The target was NADH dehydrogenase subunit E from Roseobacteraceae, possibly a single domain of it, with the sequence: MKRMMAAASAGLVLTLGACIAPPEGVNPEDVQEYKLAAASIGCEMATEADFQPVELQAGLTREQSTGITSYLLSKGEAERLPGGGVKLTTGACS

Its site was a mostly helical surface that included a short loop. The binder was a nanobody, which started as: QLQLVESGGGLVQAGGSLRLSCTASGRAEVVGWFRQGPGKEREFVALILWDDDSTYYADSVKGRFTISRDNAKNTLYLQMNSLKSEDTAVYYCAAQGTETSSRYPDAYWGKGTRVTVSS

Computed backbone of the complex, before any changes:
């Protein structure tokens, strides 16, 4: 049985330092697909469930999608939501 | 290589119902429906996890659309009730298949089926 791992939320610690480079194992096309997929759900990933359709579309693991989110936050292309989620602010989400 | 074929699209009046089908050539881990309306970007509709039947719906379709599956036929369904003109789109089935690479899972897409809702 193969499932997307749901353990990514445990032990999440937001760092003070922003990620400047793309995550390891993620190429520019993956980031572009992630942005399009986020736009397809309305640009906001407020809960863990919101990442499911994004990861399906882009062919990403939870670890990869979390890394891309951190990367986009560091570039100012996403912003944190008051409730703990994120909203993309670039491309089709601008 | 996983192949997906959608069917069931057509013309229907507002308030009506349609059922879309998506037949997969093999096993999929996560499957879902997406749509692209005229002049619009692709929109998520619904998905279902193959192993535990967990379902997720876009807010715009909650209460009106139901995703389901038939494992014996490798077929995914989308029951669309109370259709509105804004539901007009080409509907695509998509699946996340087996791990075919050490990098990450592949995504597969069907060619789409057209749904037109007339008022």
């Amino acid at each position: 049985m193969k499932r997307m791992m749901a353990a990514a939320s445990a032990g999440l610690v937001l760092t003070l330092g922003a990620c400047i480079a793309p995550p390891e194992g993620v190429n520019p096309e993956d980031v572009q697909e992630y942005k399009l997929a986020a736009a397809s759900i309305g640009c906001e990933m407020a809960t863990e469930a919101d990442f499911q359709p994004v990861e399906l579309q882009a062919g990403l693991t939870r670890e990869q999608s979390t890394g891309i989110t951190s990367y986009l936050l560091s570039k100012g292309e996403a912003e944190r939501l008051p409730g703990g989620g994120v909203k993309l602010t670039t491309g089709a989400c601008s | 290589q996983l192949q997906l074929v959608e069917s069931g699209g057509g013309l229907v009046q507002a308030g009506g119902s349609l059922r879309l089908s998506c037949t997969a050539s093999g096993r999929a881990e996560v499957v879902g429906w997406f749509r692209q309306g005229p002049g619009k970007e692709r929109e998520f509709v619904a998905l279902i996890l193959w192993d535990d039947d967990s379902t997720y719906y876009a807010d715009s379709v909650k209460g009106r659309f139901t995703i389901s599956r038939d494992n014996a036929k490798n077929t995914l369904y989308l029951q669309m009730n109370s259709l509105k003109s804004e539901d007009t789109a080409v509907y695509y089935c998509a699946a996340q298949g087996t791990e075919t690479s050490s990098r990450y899972p592949d995504a597969y897409w069907g060619k789409g089926t057209r749904v037109t809702v007339s008022s």

Both chains were numbered sequentially, without an antibody scheme, and all swaps were in the binder. Structures and binding outcomes alike were predictions, with no experiments behind them. Initially, binder F34 and L47 lay against target L56, binder W109 met target Q57, and binder F44 shared a backbone hydrogen bond with target S40.

Round 1 combined V30R and Q96L, replacing two residues that rested on target L56. The variant showed better predicted binding and became the working design. R30 formed a salt bridge with target E55 and hydrogen bonds to the backbone and side chain of target Q52, while L96 covered target L56 and G59. Both charge pairing and a more hydrophobic contact may have helped.

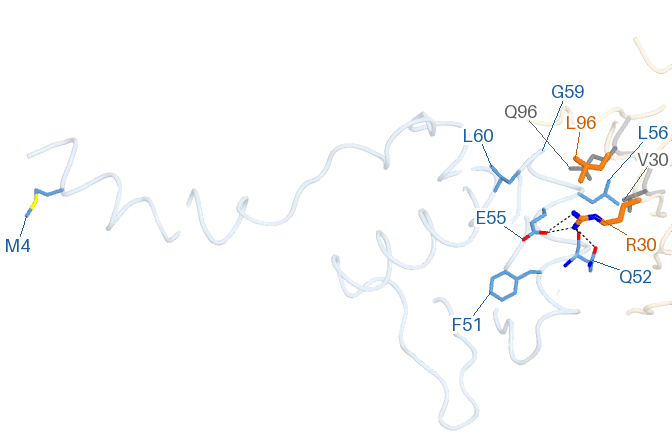
V30R and Q96L near target Q52, E55, L56 and G59, with old side chains gray, new ones orange and target residues blue. The close-ups each come from a single predicted structure, whose polar contacts are dashed; the discussion ignores those that don't recur across predictions.

Round 2 paired A94Y with P105S. A94 sat against target L56, and P105 against the target loop of G59, L60 and T61. After these swaps, the binder was predicted to bind far more loosely. No reliable pose emerged. Tyrosine may have been too large for the alanine's space, although its effect was not isolated.

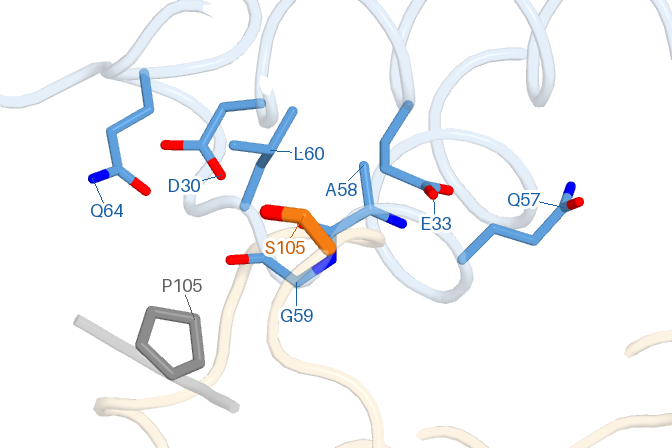
P105S, laid onto the earlier pose, near target Q57, G59 and L60.

Round 3 introduced L49T and A107L. L49 lay against target Q52, and A107 grazed target L56, Q57 and G59. With these swaps, the computed affinity fell. T49 contacted target A49 and Q52, while L107 had no lasting partner. Binder D51 gained a hydrogen bond to target Q52, but binder R30 lost both of its own to that residue, and binder R42 lost one to target Q57. These losses may have outweighed the gains.

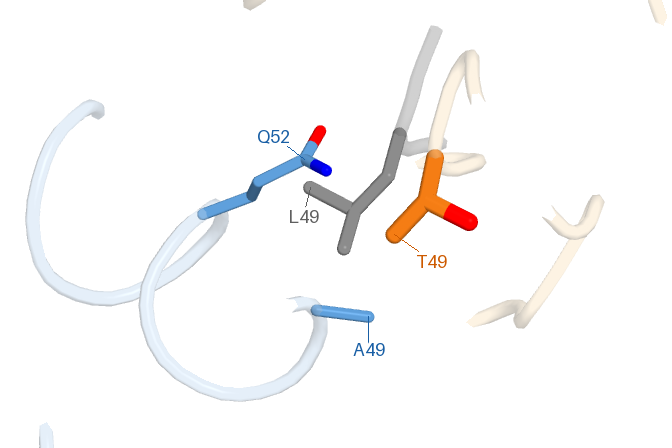
L49T beside target A49 and Q52, with the old binder laid onto the new pose.

Round 4 made A95W, at an alanine in marginal contact with target L56. After the swap, the predicted affinity was much lower. The complex could not be modelled with confidence. This framework position usually faces into a nanobody's core, so tryptophan may have distorted the binding face from within.

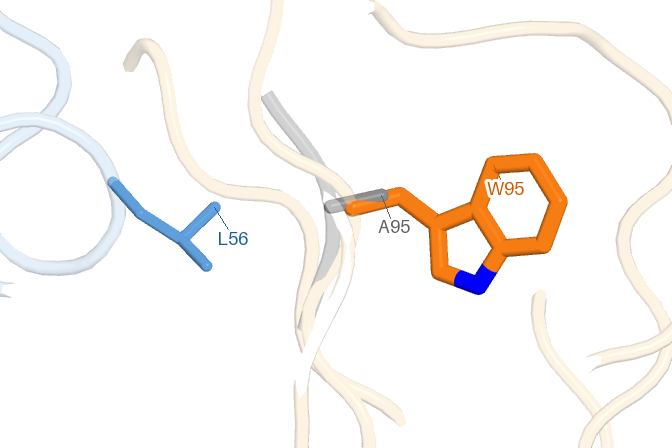
A95W, laid onto the earlier pose, near target L56.

Round 5 combined A95Y, at the same alanine, with L96I, at the leucine covering target L56 and G59. Relative to the working design, the pair was predicted to be strongly detrimental to binding. There was no dependable pose to inspect. Crowding by an aromatic ring at position 95 would fit both this round and the preceding one, though isoleucine's branching could also have mattered.

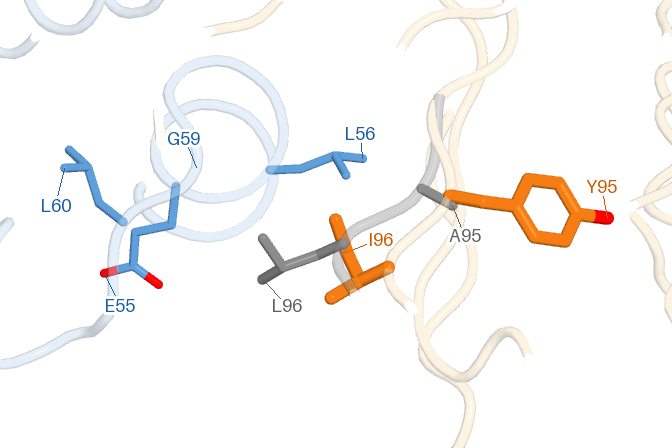
A95Y and L96I, laid onto the earlier pose, near target E55, L56, G59 and L60.

Round 6 paired L49K with Y104Q. L49 leaned on target Q52, whereas Y104 only brushed target Q64. The variant showed far poorer predicted binding. Its placement on the target was uncertain, so contacts could not explain the loss or assign it to either swap.

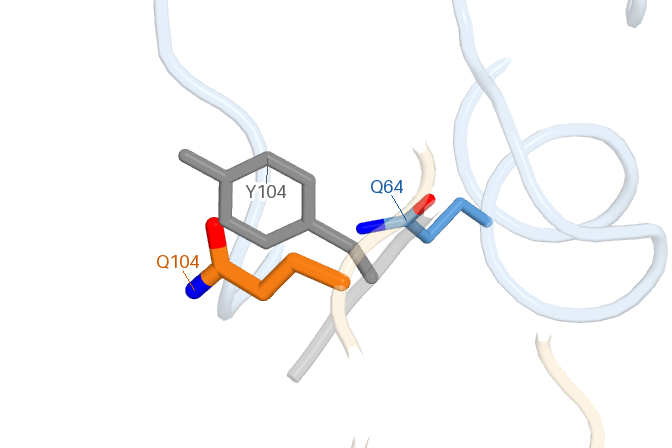
Y104Q, laid onto the earlier pose, near target Q64.

Round 7 made P105A, replacing the proline that lay along target G59, L60 and T61. After the swap, the binder was expected to bind tighter, and A105 joined the working design. Alanine only skimmed target G59 and T61, so added contact did not explain the gain. Removing the proline ring may have let the binder's loop relax.

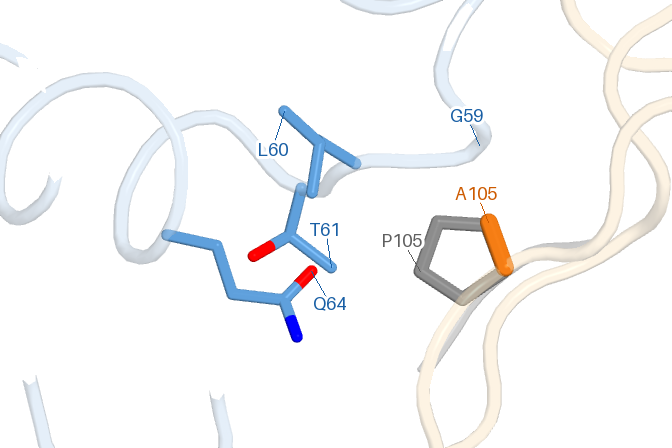
P105A beside target G59, L60, T61 and Q64.

Round 8 made R30Q. The arginine hydrogen-bonded to target Q52 and formed a salt bridge with target E55, but also lay near the like charge of target R62. With the swap, the modelled affinity fell sharply. Q30 kept a hydrogen bond to target Q52 but lost the bond to its backbone, the packing and the salt bridge. Arginine's reach and charge apparently outweighed any nearby repulsion.

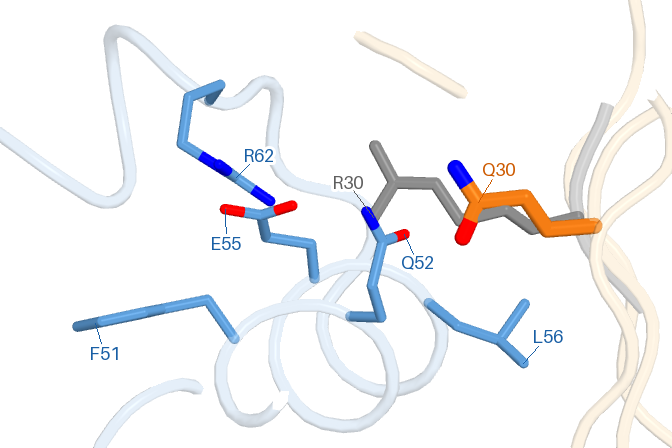
R30Q among target Q52, E55, L56 and R62.

Round 9 combined V31M and E99V. V31 lightly touched target L56, and E99 rested on target T61. After these swaps, the predicted affinity was lower. M31 still only grazed target L56, and V99 made no consistent contact. The cost may have come from losing target T61, from the added bulk of methionine, or from both.

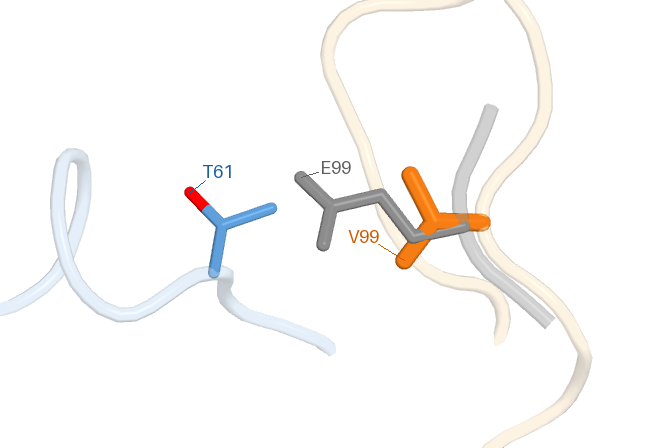
E99V near target T61.

Round 10 made L49M, at the leucine adjoining target Q52. Relative to the working design, the swap was predicted to be detrimental to binding. Methionine kept that partner, and contacts appeared elsewhere, including a backbone hydrogen bond between binder A105 and target G59. The contacts therefore did not explain the decline.

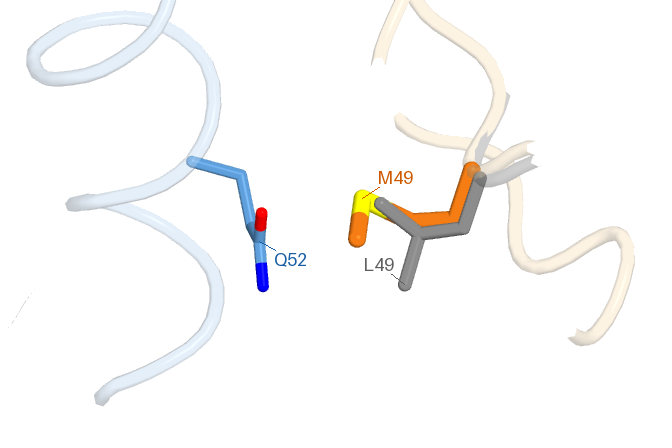
L49M beside target Q52.

Round 11 paired L49N, at that same leucine, with D106K, at an aspartate lacking a stable target contact. The variant showed better predicted binding, and both swaps entered the working design. N49 hydrogen-bonded to target Q52, while K106 just reached target G59. Binder Y56, L96 and A105 gained packing against target D50, E55 and L60, respectively, although binder R30 and R42 lost their hydrogen bonds to the side chains of target Q52 and Q57. Asparagine's amide plausibly suited the target glutamine, but its share could not be separated from that of D106K.

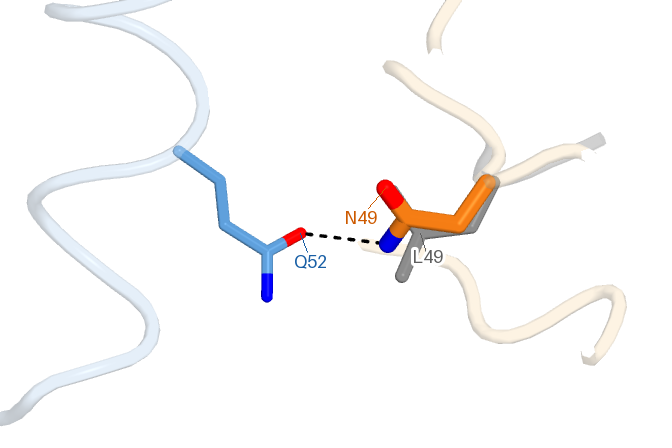
L49N beside target Q52.

Round 12 made S102R, at a serine with no regular partner on the target. After the swap, the binder was expected to bind about as before, and the working design kept serine. R102 only brushed target T61, probably too peripheral a contact to matter.

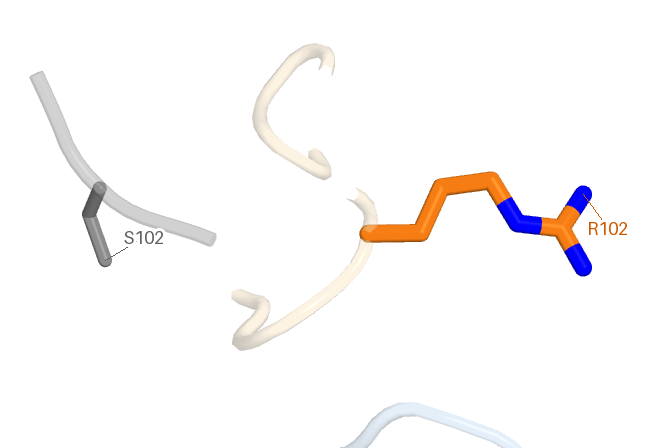
S102R, with the old binder laid onto the new pose and no target residue close enough to draw.

Round 13 combined R30V and L96E. R30 engaged target Q52, E55 and L56, and L96 lay across target E55, L56 and G59. With these swaps, the computed affinity dropped steeply. V30 held no stable contact, E96 scarcely reached target L56, and binder L47 lost its packing there. The missing salt bridge and a new negative charge near target E55 and L56 were both plausible causes.

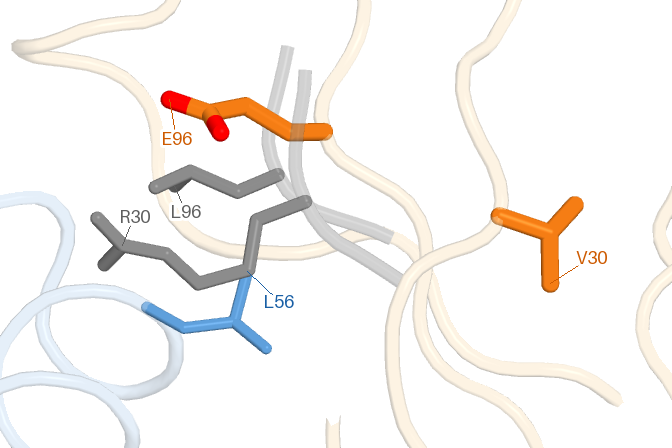
R30V and L96E near target L56, with the old binder laid onto the new pose.

Round 14 paired G32S with L47D. G32 was just within reach of target L56, while L47 nestled against target Q52, P53 and L56. After these swaps, the predicted affinity was much lower. No trustworthy pose was obtained. Burying aspartate against proline and leucine would probably be costly, though serine might also have crowded the space left by glycine.

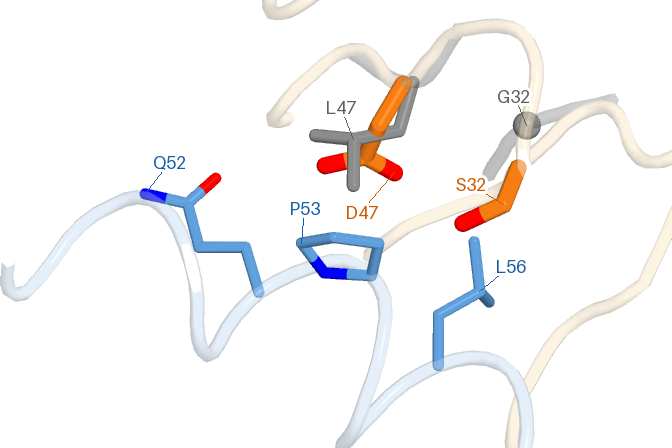
G32S and L47D, laid onto the earlier pose, near target Q52, P53 and L56.

Round 15 combined R30V and L96K, replacing the arginine paired with target E55 and the leucine spanning target E55, L56 and G59. Relative to the working design, the pair was predicted to be highly detrimental to binding. V30 only grazed target L56, while K96 lay against it and hydrogen-bonded to the backbone of target L60. That new bond apparently could not offset the loss of arginine, and lysine may have carried a cost of its own.

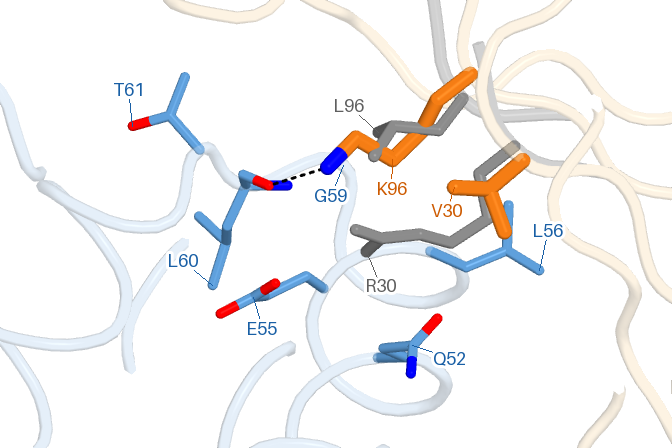
R30V and L96K among target Q52, E55, L56 and L60.

Round 16 made D53G, at an aspartate without sustained target contact. The variant showed essentially unchanged predicted binding and was not carried forward. Glycine found no steady partner either, suggesting that this position added little to the interface.

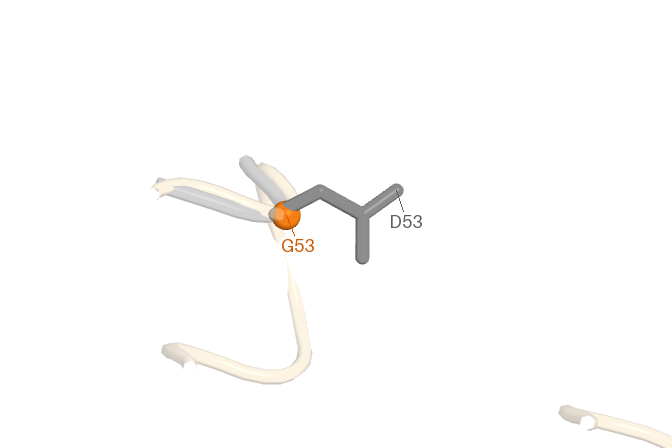
D53G, with no target residue close enough to draw.

The best design overall came from round 11 and carried V30R, L49N, Q96L, P105A and D106K. It was predicted to bind far better than the starting nanobody, with a confidently modelled interface. Its sequence was: QLQLVESGGGLVQAGGSLRLSCTASGRAERVGWFRQGPGKEREFVALINWDDDSTYYADSVKGRFTISRDNAKNTLYLQMNSLKSEDTAVYYCAALGTETSSRYAKAYWGKGTRVTVSS

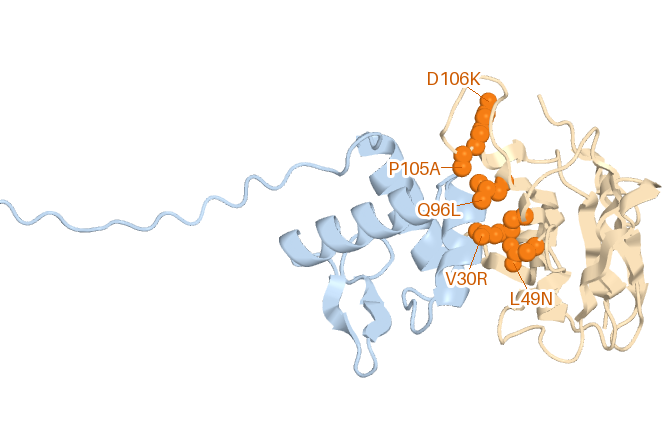
The whole final complex, with the target pale blue, the binder pale orange and side chains differing from the start as orange spheres.

Taken together, the predictions favored a binder that enclosed target L56 in hydrophobic side chains and supplied polar partners for target Q52 and E55. Binder F34, L47, A94 and L96 formed that enclosure. Arginine at binder position 30 was the clearest individual requirement, reaching both target E55 and the backbone of target Q52 where glutamine could not. Asparagine at binder position 49, favored in combination with K106, bonded to the side chain of target Q52, and alanine was preferred to proline at binder position 105, beside the target loop. Binder aromatics that were never varied completed the interface: F44 at target S40, I41 and P53, Y56 at target A49, D50 and P53, and W109 at target Q57. On the binder, the predictions argued against removing R30, placing a bulky aromatic at 95, or using methionine at 49. On the less certain evidence of paired swaps, they also disfavored tyrosine at 94, threonine or lysine at 49, and charged side chains at 47 or 96.